An arginine sits next to an aspartate on a helix of the bacterial sulfur carrier protein ThiS, placing opposite charges on a surface rich in small and hydrophobic residues. Here an antibody Fv against that surface is edited round by round, and each variant is compared with the parent, the best design so far. Every structure, and every gain, loss or tie, is estimated by computation rather than measured.

Target: MTDIEVIVNGAPHRVASGATIRDLLLALGLGAKPVAVERNREVVPRARHDQTSLCAGDRLELVTFVGGG

Starting design: VH: EVQLLESGGGLVQPGGSLRLSCAASGFTFSTYRMSWVRQAPGKGLEWVSSISDDGSSTYYADSVKGRFTISRDNSKNTLYLQMNSLRAEDTAVYYCARKPKLLLPDDNGTPVWGQGTTVTVSS VL: QAVLTQPASLSASPGASASLTCTLRSGINADGYWIYWYQQKPGSPPQYLLRYATEYFKQQGSGVPSRFSGSKDASANAGILLISGLQSEDEADYYCMIDHDDGEVFGGGTKLTVL

In silico complex, binder last:
Amino acid sequence: MTDIEVIVNGAPHRVASGATIRDLLLALGLGAKPVAVERNREVVPRARHDQTSLCAGDRLELVTFVGGG
Amino acid sequence: EVQLLESGGGLVQPGGSLRLSCAASGFTFSTYRMSWVRQAPGKGLEWVSSISDDGSSTYYADSVKGRFTISRDNSKNTLYLQMNSLRAEDTAVYYCARKPKLLLPDDNGTPVWGQGTTVTVSS
Amino acid sequence: QAVLTQPASLSASPGASASLTCTLRSGINADGYWIYWYQQKPGSPPQYLLRYATEYFKQQGSGVPSRFSGSKDASANAGILLISGLQSEDEADYYCMIDHDDGEVFGGGTKLTVL
């Protein structure tokens, strides 16, 4: 499985090639939380998270509306 | 080899107190969230408490809130559980557990459990 | 209603497959969670087997044979632990777990008997 690097809230993360925004949110423990996502300075609506594949060098800003541990 | 070793269990009367310790080795303790999980005789697993890697956030099951305090000393690679106002229903084997890292491609950290220490609360 | 429900027992023959389910309560969607699986043999602490979030994000425990695998069944709102090629040493209690509401929630466990 080929890994790519994305930047999430300013920090680098390696993710599997083919992973979507939805997959990333699940991996970060945010799959059950309302999360606003901005990819490369563009908002990605929740309905498109499972259709939007991550690319190497993608910059993602994630904002949660409910805190948790 | 990653190891967690609990101690401090024993027999105590209702209303008493115990302090459990968990000595960690074989990994960078200060970068992992930690938990206590207990198992009453013949029963399933029950989460008790968790603590963030730097100790700044703590979480408790409703059944122990106000009675138990989780803490850690990262300089000593040790996790603690202070148990006050003990009740018969707190009787269990208490396991120290390392919580996994959440993003797999950059992290091989898995859950790891200790051997457990037995707490018996009985008149 | 329990957050996670597992059948109390399951029996299967050596060499067969066992499919252990972990069903989430109505209103809590399995799709949003890492589902963790642990094996516990009598007299021993639980041992981590694997965790599954998606096909892109899953992790096998160190030394856990590939005949153990995780998945999800969206129509049943459940996580699944599949054990193929059952061996006598697979007889154990199996627990699922999710991180939910700032805590950990375990299922009640399934006792797997290999006959």

Numbering is sequential along each chain.

Round 1. Light-chain Y56 rests on target loop residues G18 and A19. What does Y56F, which removes its hydroxyl, do?

Result: Predicted binding is about the same, and the parent stays. Phenylalanine covers the same pair plus target A16 and D23, so the hydroxyl seems dispensable.

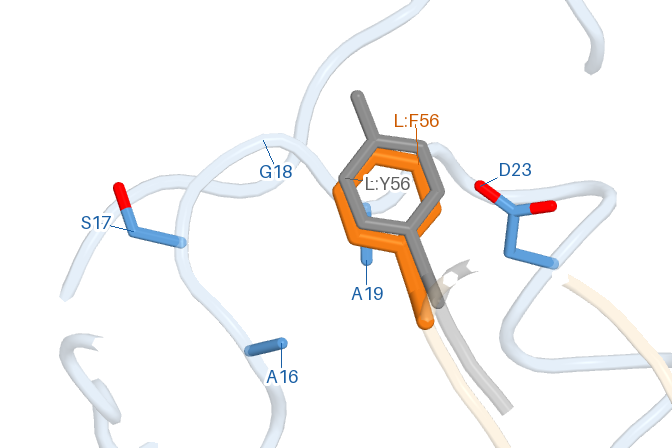
Light-chain Y56F beside target A16, G18, A19 and D23, with the old side chain gray, the new one orange and target residues blue. Each close-up shows one of several predicted models, with close polar atoms joined by dashes; the discussion ignores those that don't recur across predictions.

Round 2. Light-chain T54 hydrogen-bonds to target D23, while light-chain Y56 lies on the nearby loop. How does T54Y/Y56K fare?

Result: The variant is predicted to bind more weakly and is dropped. Its placement is uncertain, so contacts cannot explain the loss or assign it to either edit.

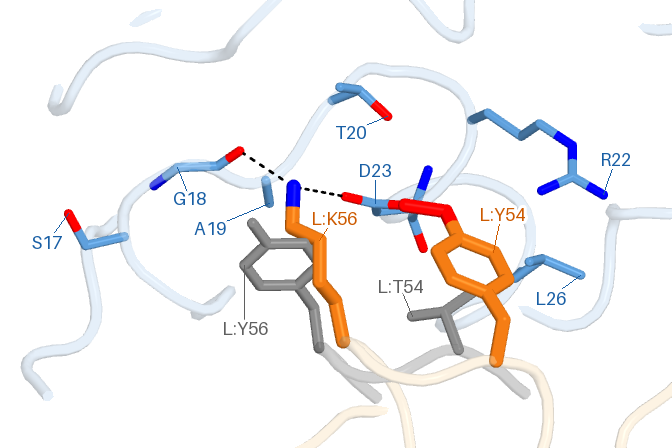
Light-chain T54Y/Y56K near target G18, A19, R22 and D23.

Round 3. Light-chain G32, in CDR-L1, only grazes target R22, L26, G31 and A32. What happens with G32D?

Result: Predicted binding is far stronger, making this the new parent. The aspartate sits against target G31 and A32 and takes over a salt bridge to target R22 from light-chain D31, which now makes a backbone hydrogen bond to that arginine. Light-chain A53 also meets target L26. Position 32 probably offers a better place to pair the charges.

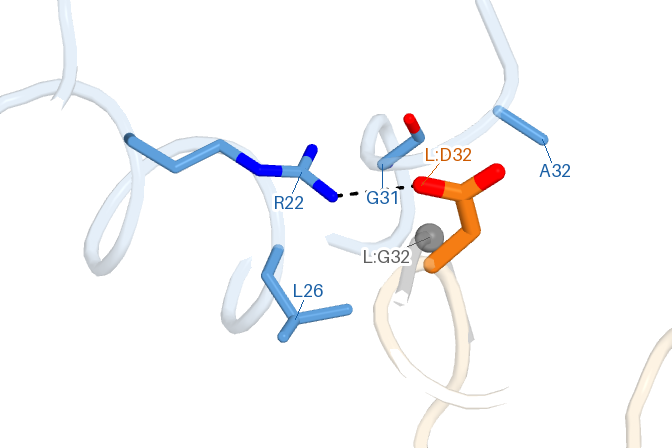
Light-chain G32D among target R22, L26, G31 and A32.

Round 4. Light-chain D32 now pairs with target R22. What if D32L puts a hydrophobic side chain there?

Result: Predicted binding weakens, so aspartate stays. Leucine still touches target G31 and A32, but the salt bridge goes, along with the neighboring backbone hydrogen bond and the light-chain A53 contact. Packing alone apparently cannot replace the charge.

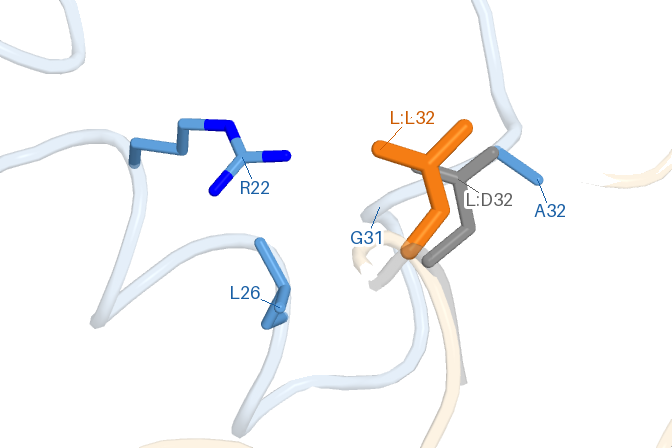
Light-chain D32L beside target R22, G31 and A32.

Round 5. Light-chain F57, in CDR-L2, nestles among target V15, A19, D23, L24 and A27. What does F57N do?

Result: This design is predicted to bind far more weakly and is set aside. No reliable structure emerges, though a polar amide plausibly suits this mostly hydrophobic patch poorly.

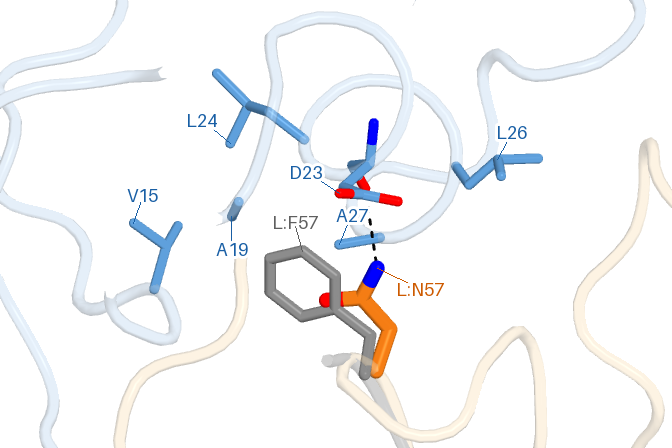
Light-chain F57N among target V15, A19, D23, L24 and A27.

Round 6. How about light-chain F57M, which swaps the ring on that same patch for a flexible hydrophobic chain?

Result: Predicted binding is again far weaker, and the parent stands. The model cannot place this variant with confidence, but hydrophobicity alone seems insufficient.

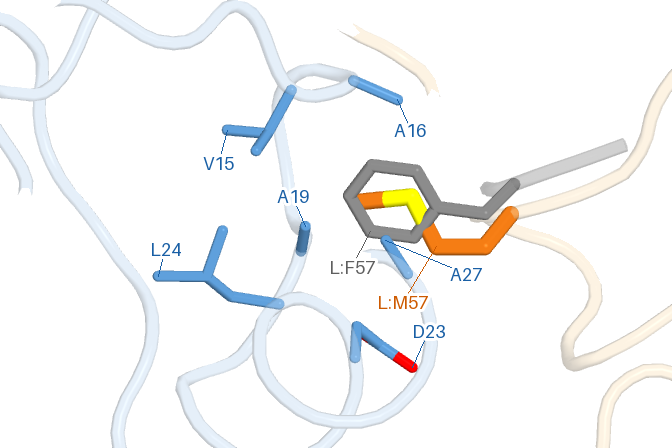
Light-chain F57M near target V15, A19, L24 and A27.

Round 7. Heavy-chain P105, in CDR-H3, has no consistent target contact, while light-chain D32 holds target R22. What comes of P105W/D32T?

Result: The variant is predicted to bind much more weakly and is discarded, with its geometry unresolved. Losing the charge is a likely contributor, but the two edits cannot be separated.

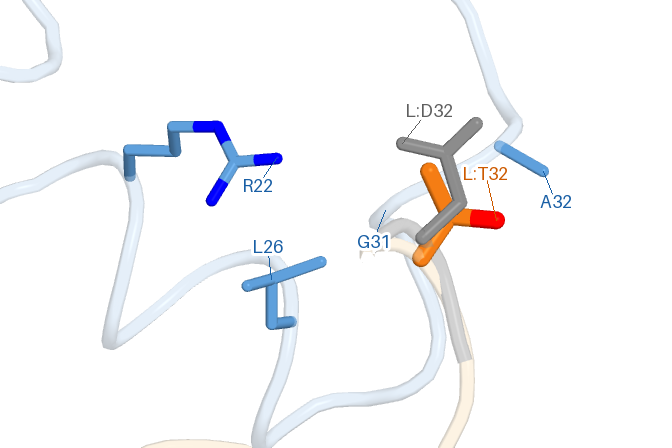
Light-chain D32T beside target R22, L26, G31 and A32.

Round 8. What if light-chain D32V, on its own, replaces the aspartate facing target R22 with a small branched residue?

Result: Predicted binding is far weaker, so the parent remains. Valine touches target G31 and A32 but forms no salt bridge, and light-chain A53 leaves target L26. As with leucine, the missing charge probably matters.

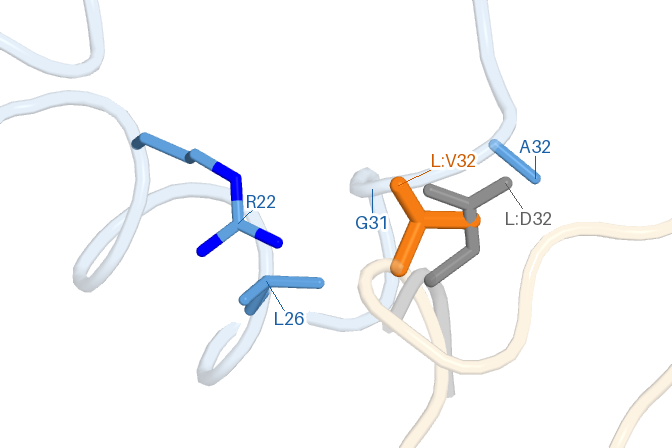
Light-chain D32V near target R22, L26, G31 and A32.

Round 9. In this parent, light-chain Y56 spans target A16, G18 and A19. How does Y56R compare?

Result: Arginine makes predicted binding much weaker and is not kept. The model gives no dependable arrangement, although a flexible, charged chain may cover the loop less well than a flat ring.

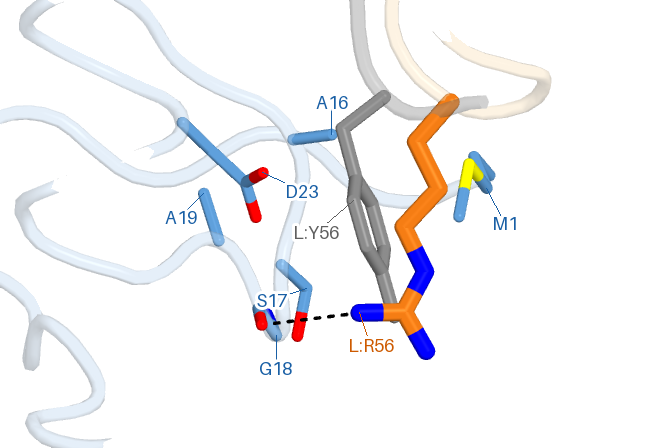
Light-chain Y56R beside target A16, S17, G18 and A19.

Round 10. And if light-chain Y56K, without any other edit, replaces the tyrosine on that loop?

Result: Predicted binding is far weaker here too, and tyrosine stays. Lysine touches only target G18, hydrogen-bonding to its backbone, while light-chain F57 loses target V15 and L24. The new bond apparently cannot repay the lost packing.

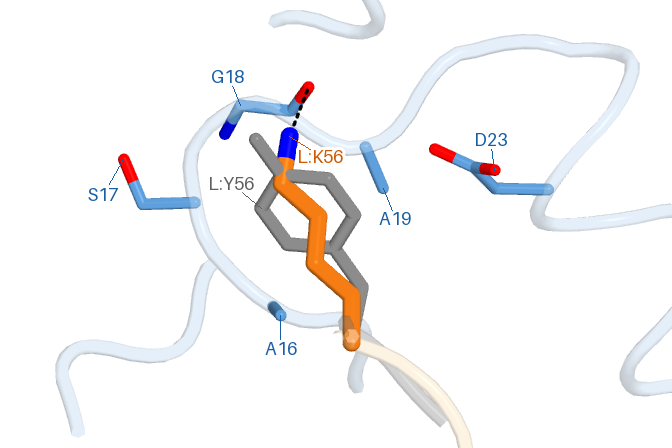
Light-chain Y56K near target A16, G18, A19 and D23.

Round 11. Light-chain Y33 leans on target A32. What does Y33L change?

Result: The variant is predicted to bind more weakly and is dropped. Leucine merely brushes target L26, which light-chain A53 no longer contacts. It may be too short to reach target A32.

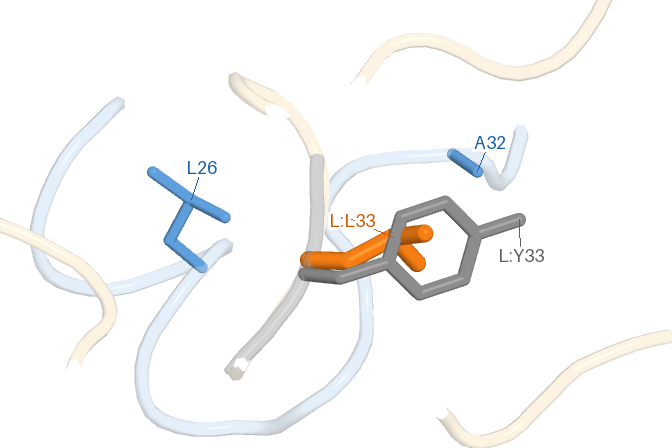
Light-chain Y33L with target L26 and A32.

Round 12. Heavy-chain R33, in CDR-H1, hydrogen-bonds to the backbone of G69, the target's last residue. What follows when R33D reverses its charge?

Result: This design is predicted to bind more tightly and becomes the parent. The aspartate has no lasting contact with the target, so contacts do not explain the gain.

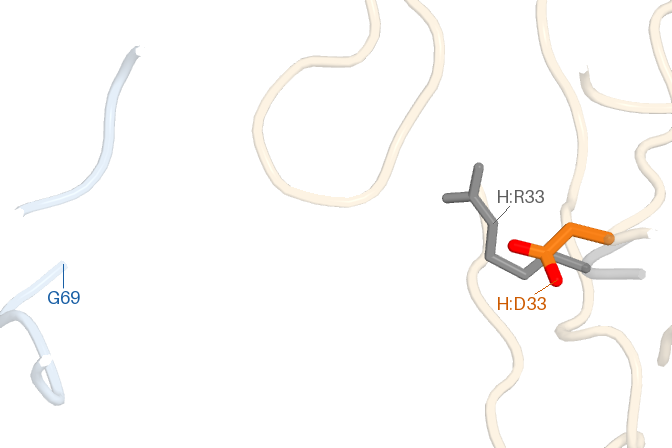
Heavy-chain R33D with target G69.

Round 13. Light-chain Y56 now touches target M1, A16, G18 and A19. How does the uncharged replacement Y56M do?

Result: Predicted binding is much weaker, and the parent holds. Methionine keeps only target G18 and A19, while light-chain T54 and F57 lose packing against target D23 and L24, respectively. The ring may both cover the loop and steady its neighbors.

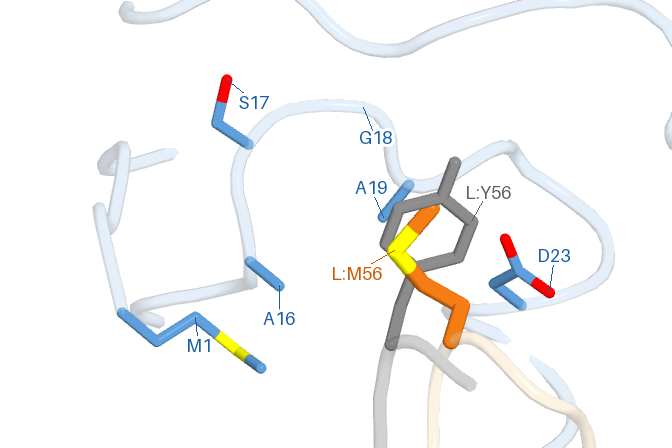
Light-chain Y56M beside target M1, A16, G18 and A19.

Round 14. Light-chain D31 makes a backbone hydrogen bond to target R22, and light-chain F57 contacts target V15, A19, D23, L24 and A27. What does D31G/F57V do?

Result: Predicted binding is stronger, and both edits join the parent. Glycine keeps the backbone bond, which needs no side chain. Valine touches just target D23 and A27. Light-chain Y56 gains target S17 and D23, while light-chain T54 loses its packing on D23. Compact valine may let CDR-L2 settle in a way asparagine and methionine do not, but neither edit can be credited alone.

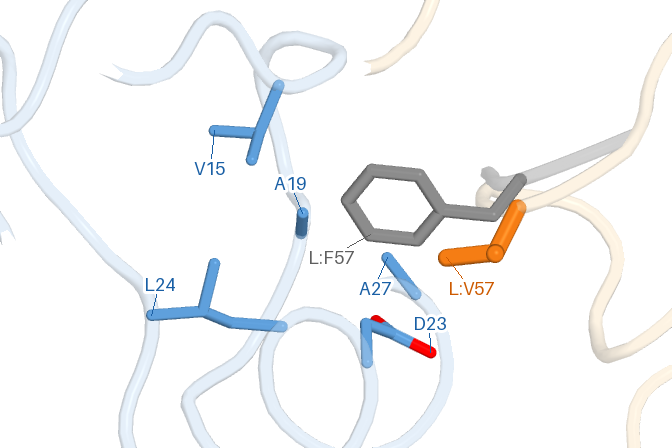
Light-chain F57V among target V15, A19, D23, L24 and A27.

Round 15. Light-chain Y33 still lies against target A32. What about Y33V?

Result: With valine, the design is predicted to bind more weakly, so tyrosine remains. Like leucine, valine only skims target L26, again suggesting that reach matters.

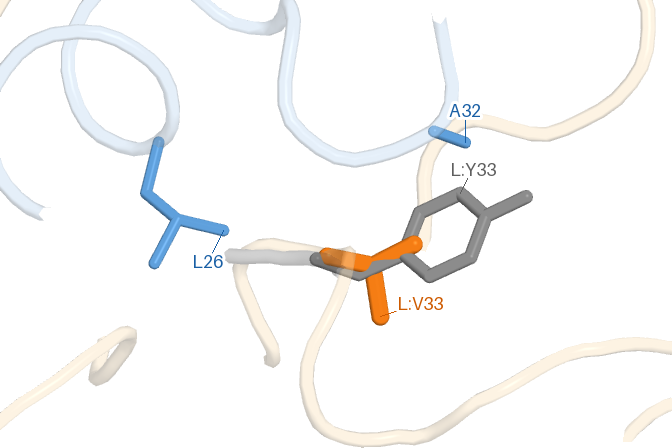
Light-chain Y33V near target L26 and A32.

Round 16. Light-chain T54 hydrogen-bonds to target D23. What happens when T54H offers a larger polar group?

Result: Predicted binding is far weaker, and threonine stays. Histidine keeps the hydrogen bond and light-chain V57 picks up target L26, but light-chain Y56 loses target S17 and D23. The extra bulk probably shifts CDR-L2.

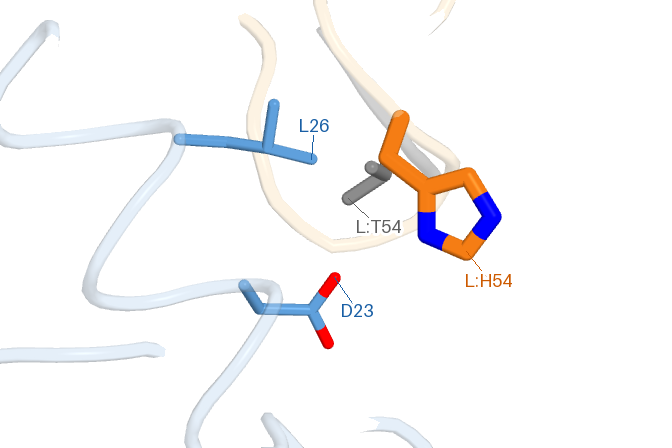
Light-chain T54H beside target D23 and L26.

The best design comes from round 14. It carries heavy-chain R33D and light-chain D31G/G32D/F57V, has a confidently modelled interface, and is predicted to bind far more tightly than the start.

Final design: VH: EVQLLESGGGLVQPGGSLRLSCAASGFTFSTYDMSWVRQAPGKGLEWVSSISDDGSSTYYADSVKGRFTISRDNSKNTLYLQMNSLRAEDTAVYYCARKPKLLLPDDNGTPVWGQGTTVTVSS VL: QAVLTQPASLSASPGASASLTCTLRSGINAGDYWIYWYQQKPGSPPQYLLRYATEYVKQQGSGVPSRFSGSKDASANAGILLISGLQSEDEADYYCMIDHDDGEVFGGGTKLTVL

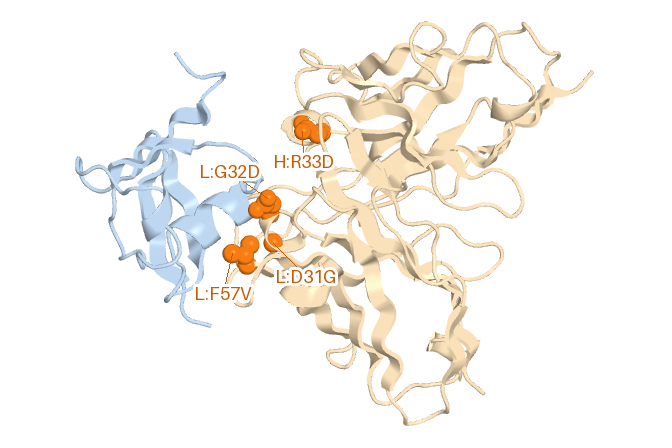
The final complex, with ThiS pale blue, the antibody pale orange and side chains that differ from the start as orange spheres.

Against ThiS, the predictions favor an interface carried mostly by the light chain. In CDR-L1, they favor aspartate at 32 to pair with target R22 and tyrosine at 33 to reach target A32, while glycine suffices for the backbone bond at 31. In CDR-L2, they favor a small hydrogen-bonding threonine at 54 facing target D23 and an aromatic ring at 56 over the target loop. Light-chain position 57 suits phenylalanine, or valine when accompanied by D31G.

Light-chain W34 and heavy-chain L102 and L103 also contact the target, but are untested. Heavy-chain position 33 does better with aspartate than arginine, for unclear reasons. The light-chain changes to avoid, according to the predictions, are uncharged residues at 32, shorter aliphatic ones at 33, bulk at 54, loss of the ring at 56, and asparagine or methionine at 57.